User: What surface does this minibinder cover on the aldehyde-activating protein from Sorangium cellulosum?

Target: MTVKTYRASCMCKKVQFEVDVDLSKGTTRCNCTSCVKRRWWGVMVKPGHLRPIAGESELVKLGNSKGPGGFCKHCGIVAYAFGEAAEWNDGDYYSVNVATLDGLSPEERAAIPIMYLDGLHDTWAPLEASDQTRYL

Starting binder: GEQARLAKQARLNQEFINLVENIRQYIQKNQDKFSVSDPIFLKKSLVNLHKKYKKEPGVLVPYIEQWLMHIYHHLERIEARIKAREQ

A model of the two together, with the target as the first chain:
Amino acid sequence: MTVKTYRASCMCKKVQFEVDVDLSKGTTRCNCTSCVKRRWWGVMVKPGHLRPIAGESELVKLGNSKGPGGFCKHCGIVAYAFGEAAEWNDGDYYSVNVATLDGLSPEERAAIPIMYLDGLHDTWAPLEASDQTRYL
Amino acid sequence: GEQARLAKQARLNQEFINLVENIRQYIQKNQDKFSVSDPIFLKKSLVNLHKKYKKEPGVLVPYIEQWLMHIYHHLERIEARIKAREQ
């Protein structure tokens, strides 16, 4: 299991970027209203491990984000979001929509580990995968 | 050897998970009794745990760090609600 470089794109292909990540180290999904409505499936990477290629200017920022990212204004796909360094971390980061990663077979996608979290009730407790279908 | 190193990483990773889960459960059970100092103190505890385990190569993996981030932000929201209520 090693870090790989993936091409990534929105649905219409106007937004394109690269991501260096080891997906075997895990990803997250949350049952909160925002994540369910966006169908958000995320993985965090450090800034040097996400490289815009085309169409970053086509992204509309989500919420109060202070950095690059958002959803493609043409097709609506959320690509990535920027997170500022905070007291608990020592650097900026990106959260990347795993669904935008290209070149994964259905079998490879099914093998990606996911931590399911209870954000809906603000407990942030890990959920069993069998509970996730109630919040798809 | 490498097997010993991987075993240490797995053990420390599980130790970190257990400590974070203890904090998470404490919040879940007690948050309606919190004063403003409680979320401040618990955020500091999470920061200290992160700093301690960050020193160990391969222990903090991205989804566990993302879990810690969510708990930290939950404490920020609790703090804000208490401050608004007390003003």

Reply: It covers several strands and neighboring loops, including target residues E87 to D90 and D122 to P126, mainly using its third helix. Structures and outcomes here are all computed, with nothing measured in a lab. Each variant is compared with its parent, the best design so far.

User: Binder R24, in helix 1, hydrogen-bonds to the target's T123 backbone and rests against T123, W124 and A125. R77, in helix 3, forms a salt bridge with target D122. Would R24M with R77P outcompete the parent?

Reply: No, it is predicted to lose badly, with no reliable placement on the target. Both charges go, and proline may disrupt the helix, so either substitution could be responsible.

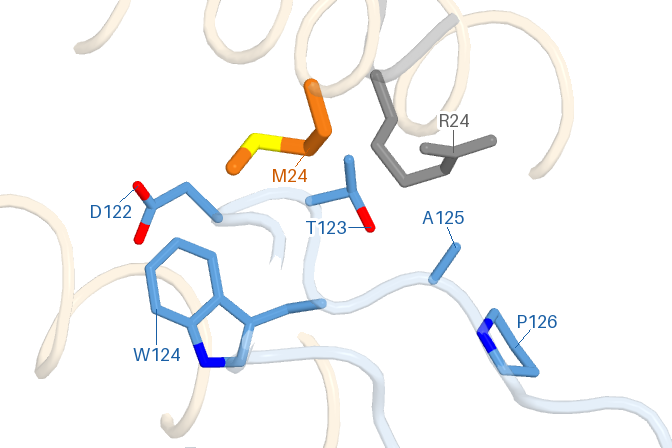
R24M beside target residues D122 to P126, with the old side chain gray, the new one orange and the target's residues blue. Here and below, any dashes link polar atoms that lie close in one sampled model; some don't hold up in repeat predictions, and the text doesn't count them.

User: Binder Q28, in helix 1, touches target T123, while H50, in helix 2, hydrogen-bonds to the target's W88 backbone. Do Q28L and H50Y make a weaker binder?

Reply: Yes, far weaker in the prediction. No dependable complex emerges, leaving no contacts to explain why.

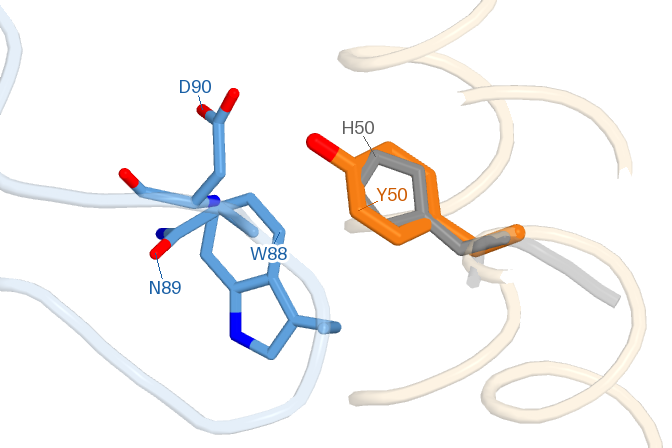
H50Y beside target W88, N89 and D90.

User: H70, in binder helix 3, lies against target W124. What would you expect from H70F?

Reply: Probably no change in predicted binding, so it is not kept. Phenylalanine touches W124 and also target L117, suggesting either ring suits this hydrophobic patch.

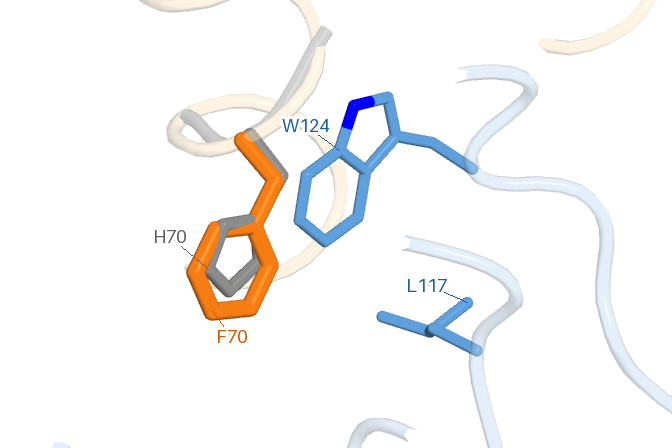
H70F beside target L117 and W124.

User: Binder V61, in a loop, touches target K25. If we swap in V61D, plus R24Y at the arginine contacting target T123 to A125, does the hold change?

Reply: Yes, the predicted hold is much poorer, and the binder's placement becomes uncertain. Losing R24 may matter, but V61D cannot be excluded.

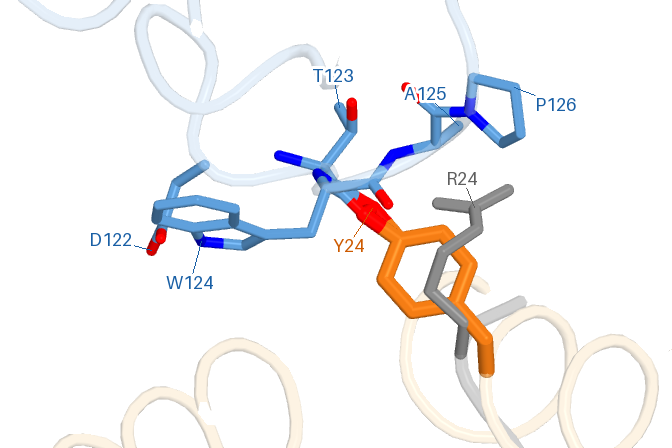
R24Y beside target residues D122 to P126.

User: Is it true that Q28A, shortening the glutamine against target T123, leaves binding unaffected?

Reply: No, predicted binding drops. Alanine makes no lasting contact, probably because it is too short to reach.

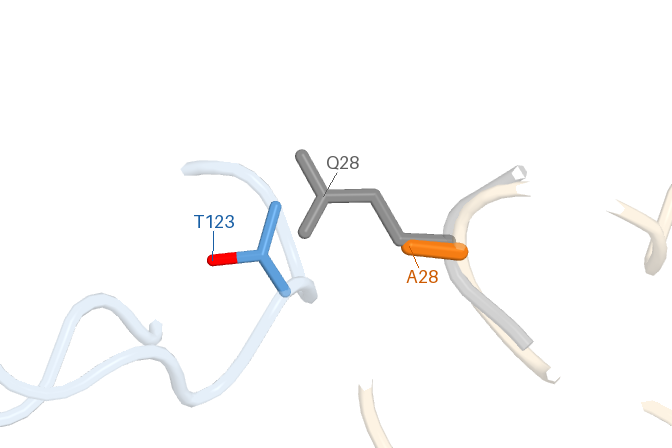
Q28A beside target T123.

User: Y63, early in binder helix 3, covers target K25, G26, T27 and M115. Would Y63L outcompete the parent?

Reply: No, it would plausibly lose in the model. Leucine trades K25 for target T28, and binder V47 loses target W88, hinting at a less favorable seating.

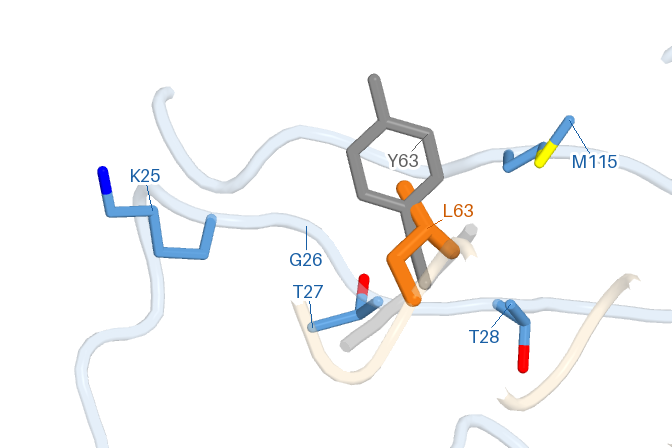
Y63L beside target K25 to T28 and M115.

User: L68, in binder helix 3, leans on target W88. Does L68I weaken binding?

Reply: It is predicted to be equivalent, and the parent stays. Isoleucine only grazes W88, while binder M69 and Y72 gain packing against target M44 and E87, respectively, perhaps compensating.

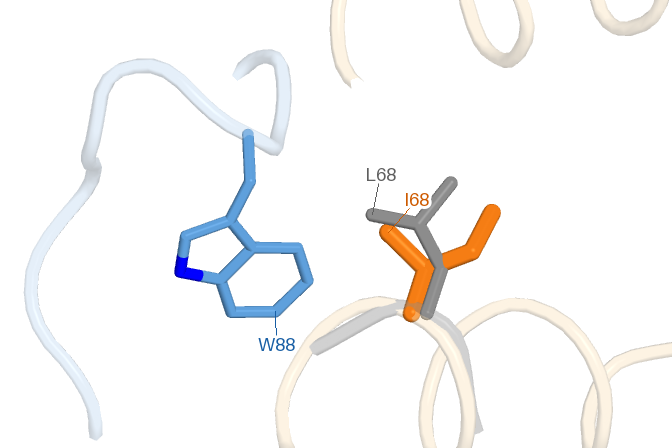
L68I beside target W88.

User: Binder H50 bonds to the target's W88 backbone, and Q66, in helix 3, hydrogen-bonds to target T28 and touches M44. What should H50R with Q66E do?

Reply: Probably strengthen binding, by the prediction, and this becomes the parent. R50 keeps the backbone bond, touches target N89 and forms a salt bridge with D90. E66 retains the packing without the hydrogen bond. Binder Y63 loses target K25 and T27, and L68 loses W88. The new charge pair is a plausible reason, though neither substitution is isolated.

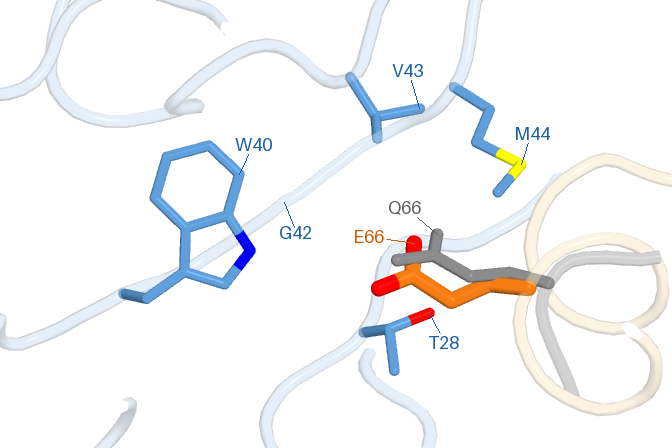
Q66E beside target T28, W40 and G42 to M44.

User: Binder E21, in helix 1, skims target P126. H74, in helix 3, hydrogen-bonds to the backbone and side chain of target D122 and touches W124. With E21S and H74Q, does the hold differ?

Reply: Not really; the modelled hold is the same, so neither is kept. S21 has no stable partner, while Q74 retains the backbone bond and W124. The side-chain bond to D122 seems dispensable.

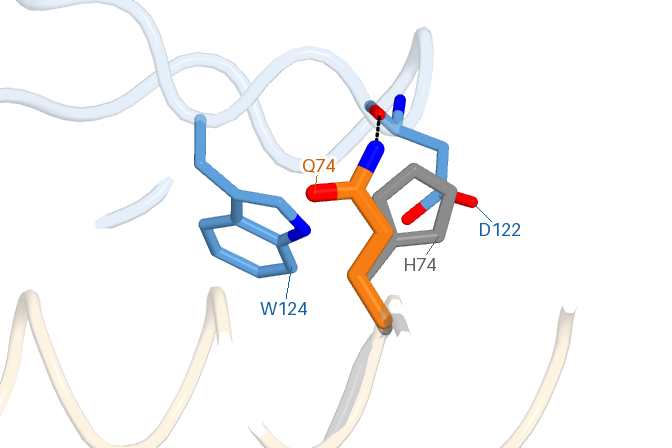
H74Q beside target D122 and W124.

User: In helix 3, binder M69 contacts target M44, W88 and Y93, and H70 meets W124. Is binding unaffected by M69L with H70W?

Reply: No, it is expected to drop. L69 loses M44, and W70 gains no new partner. Binder helix 2 also loses packing against target E87, N89 and D90, although L68 regains W88. Shorter reach at 69 or extra bulk at 70 might shift the binder.

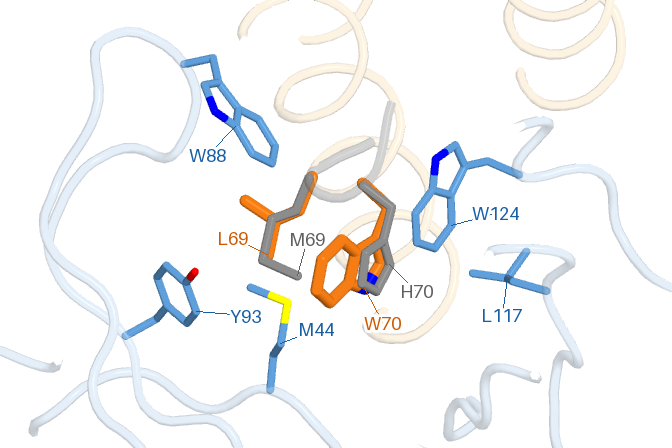
M69L and H70W beside target M44, W88, Y93, L117 and W124.

User: Binder R24 bonds to the target's T123 backbone, and K54, in helix 2, pairs with target D90. Would R24V with K54E outcompete the parent?

Reply: No, it is predicted to fall far behind. V24 touches only target A125, and E54 has no consistent contact. Valine's side chain cannot hydrogen-bond, and glutamate probably repels D90, so both may contribute.

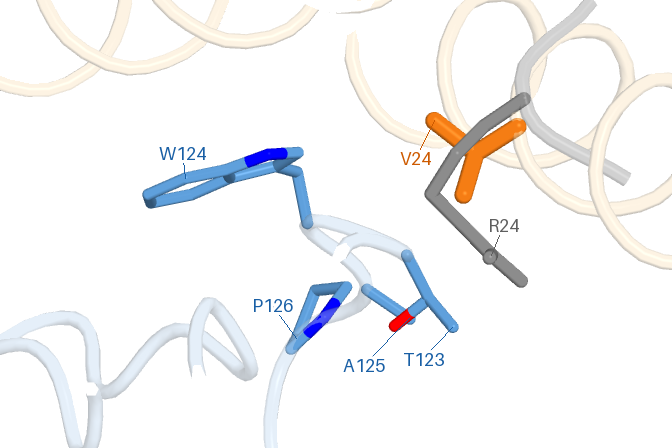
R24V beside target T123 to P126.

User: Binder V61 touches target K25, and H74 bonds to D122 beside W124. Do V61T and H74L give a weaker binder?

Reply: A stronger one, in fact, as computed, and both carry forward. T61 still touches K25, L74 keeps only W124, and binder E65 gains a salt bridge with target K46. Leucine may suit the tryptophan well enough to offset the lost hydrogen bonds, but the credit could belong to T61.

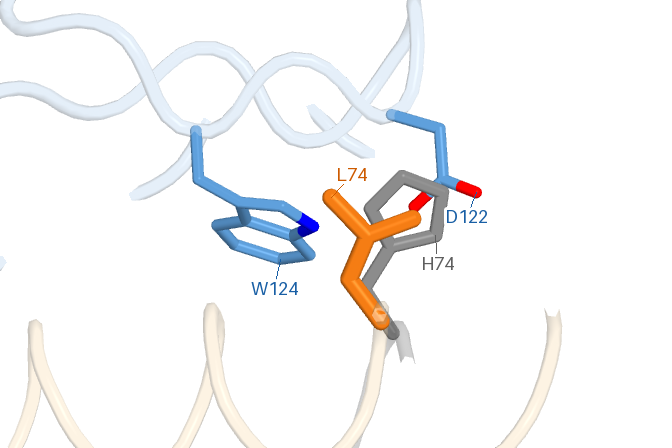
H74L beside target D122 and W124.

User: Binder Y63 now rests on target G26 and M115. What do you expect from Y63P?

Reply: Predicted binding strengthens, making this the parent. P63 keeps both contacts and adds target K25. Binder I64 gains M115 and L68 regains W88, while the E65 salt bridge and M69's contact with M44 disappear. Proline is often comfortable in a helix's first turn, and its compact, rigid ring may seat the helix better.

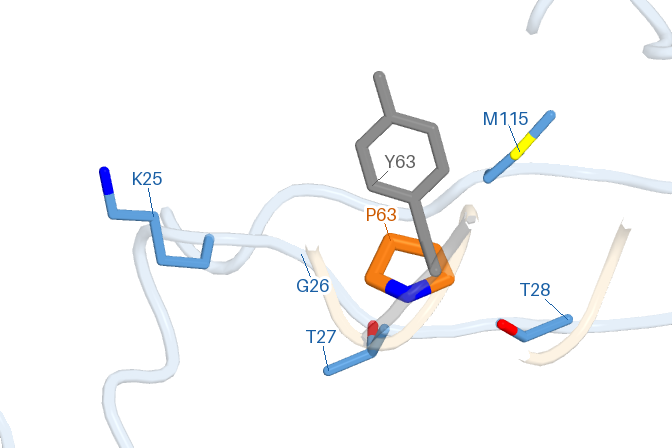
Y63P beside target K25 to T28 and M115.

User: Binder R50 engages target W88, N89 and D90, while Y72, in helix 3, hydrogen-bonds to E87 and touches W88. Does swapping in R50I and Y72F alter the hold?

Reply: Not in the prediction, so the parent stands. I50 lies against W88, and F72 keeps its packing without the hydrogen bond. Binder I64 and L68 lose their contacts, but E65 and M69 recover target K46 and M44, respectively. These gains may balance the lost polar bonds.

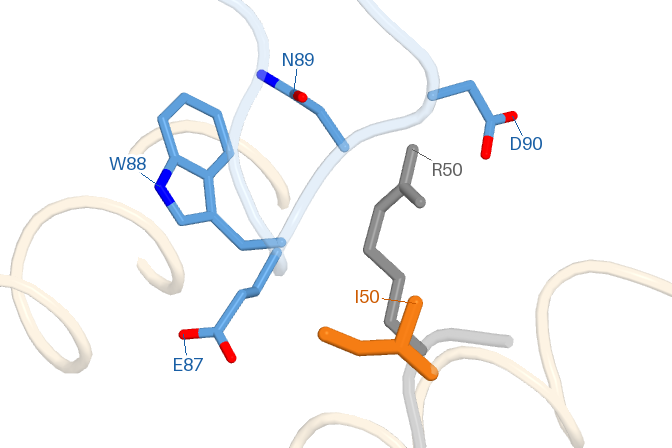
R50I beside target E87 to D90.

User: Binder E21 brushes target P126, and P62, at the start of helix 3, touches target V43. Would E21P with P62N leave binding unaffected?

Reply: No, predicted binding falls sharply, with no trustworthy arrangement of the pair. Proline inside helix 1 may distort it, or asparagine may suit V43 poorly.

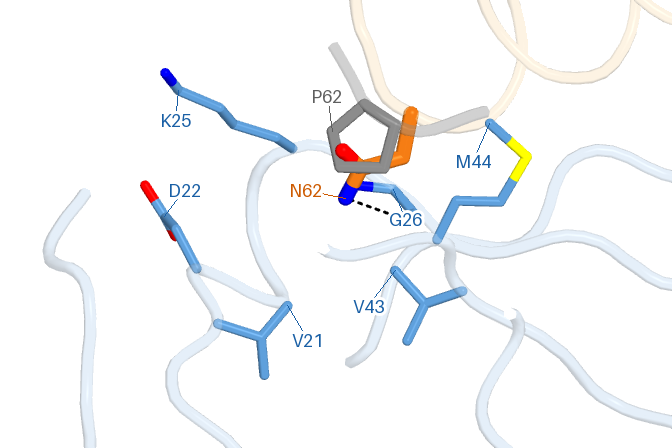
P62N beside target V21, D22, K25, G26, V43 and M44.

User: Binder P62 sits on target V43, and L74 on W124. Would P62R with L74V outcompete the parent?

Reply: No, it is expected to lose heavily. R62 leaves V43 and only skims target K25 and M44, while V74 hardly reaches D122 and W124. Other contacts rearrange, including binder T61 leaving K25. Arginine may be too large and valine too short.

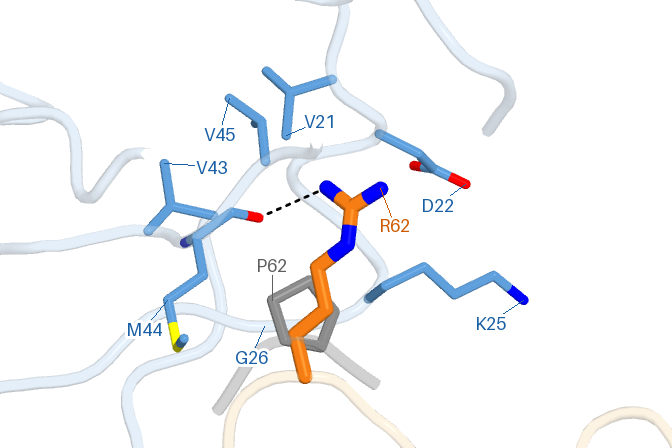
P62R beside target V21, D22, K25, G26 and V43 to V45.

User: Binder R50 binds the target's W88 to D90 stretch in the model, and P63 touches K25, G26 and M115. Do R50Y and P63W weaken binding?

Reply: Yes, the prediction is weaker, so neither is kept. Y50 touches W88 and N89 without arginine's polar bonds. W63 loses K25, and binder I64 and W67 lose target M115. Since the R50I variant also lacks those bonds yet matches the parent, bulk at 63 is a suspect, though tyrosine may contribute.

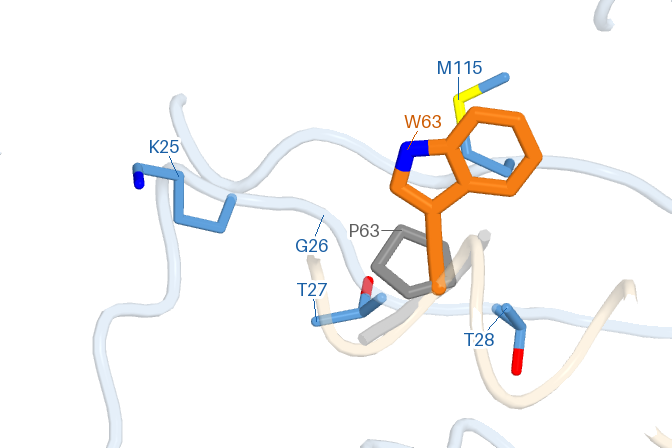
P63W beside target K25 to T28 and M115.

User: Which design is best overall, and what does this target want?

Reply: The best carries H50R, V61T, Y63P, Q66E and H74L. It is predicted to bind far better than the start, with a confidently modelled interface.

Final binder: GEQARLAKQARLNQEFINLVENIRQYIQKNQDKFSVSDPIFLKKSLVNLRKKYKKEPGVLTPPIEEWLMHIYHLLERIEARIKAREQ

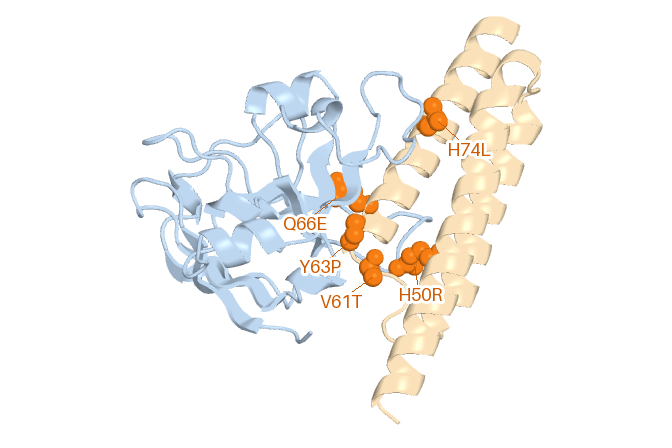
The final complex, with the target pale blue, the binder pale orange and side chains that differ from the start as orange spheres.

The predictions favor a largely hydrophobic face on binder helix 3: compact prolines at 62 and 63 against target V43, K25 and G26, methionine at 69 against W88, and histidine or phenylalanine at 70 and leucine at 74 against W124. Binder W67, never varied, spans target M115, L117 and P126 and bonds to the W124 backbone.

Around that face, they favor long polar side chains: binder R24 and Q28 reaching target T123, K54 and R50 pairing with D90, and R77 with D122. Binder T61 meets target K25, and E66 meets T28. Position 68 tolerates isoleucine, and I50 and F72 are tolerated together.

They disfavor alanine at 28 and leucine at 63. From paired substitutions, and so less certainly, they also argue against replacing R24 or P62, placing an acid at 54, putting tryptophan at 63 or 70, and introducing proline at 21 or 77.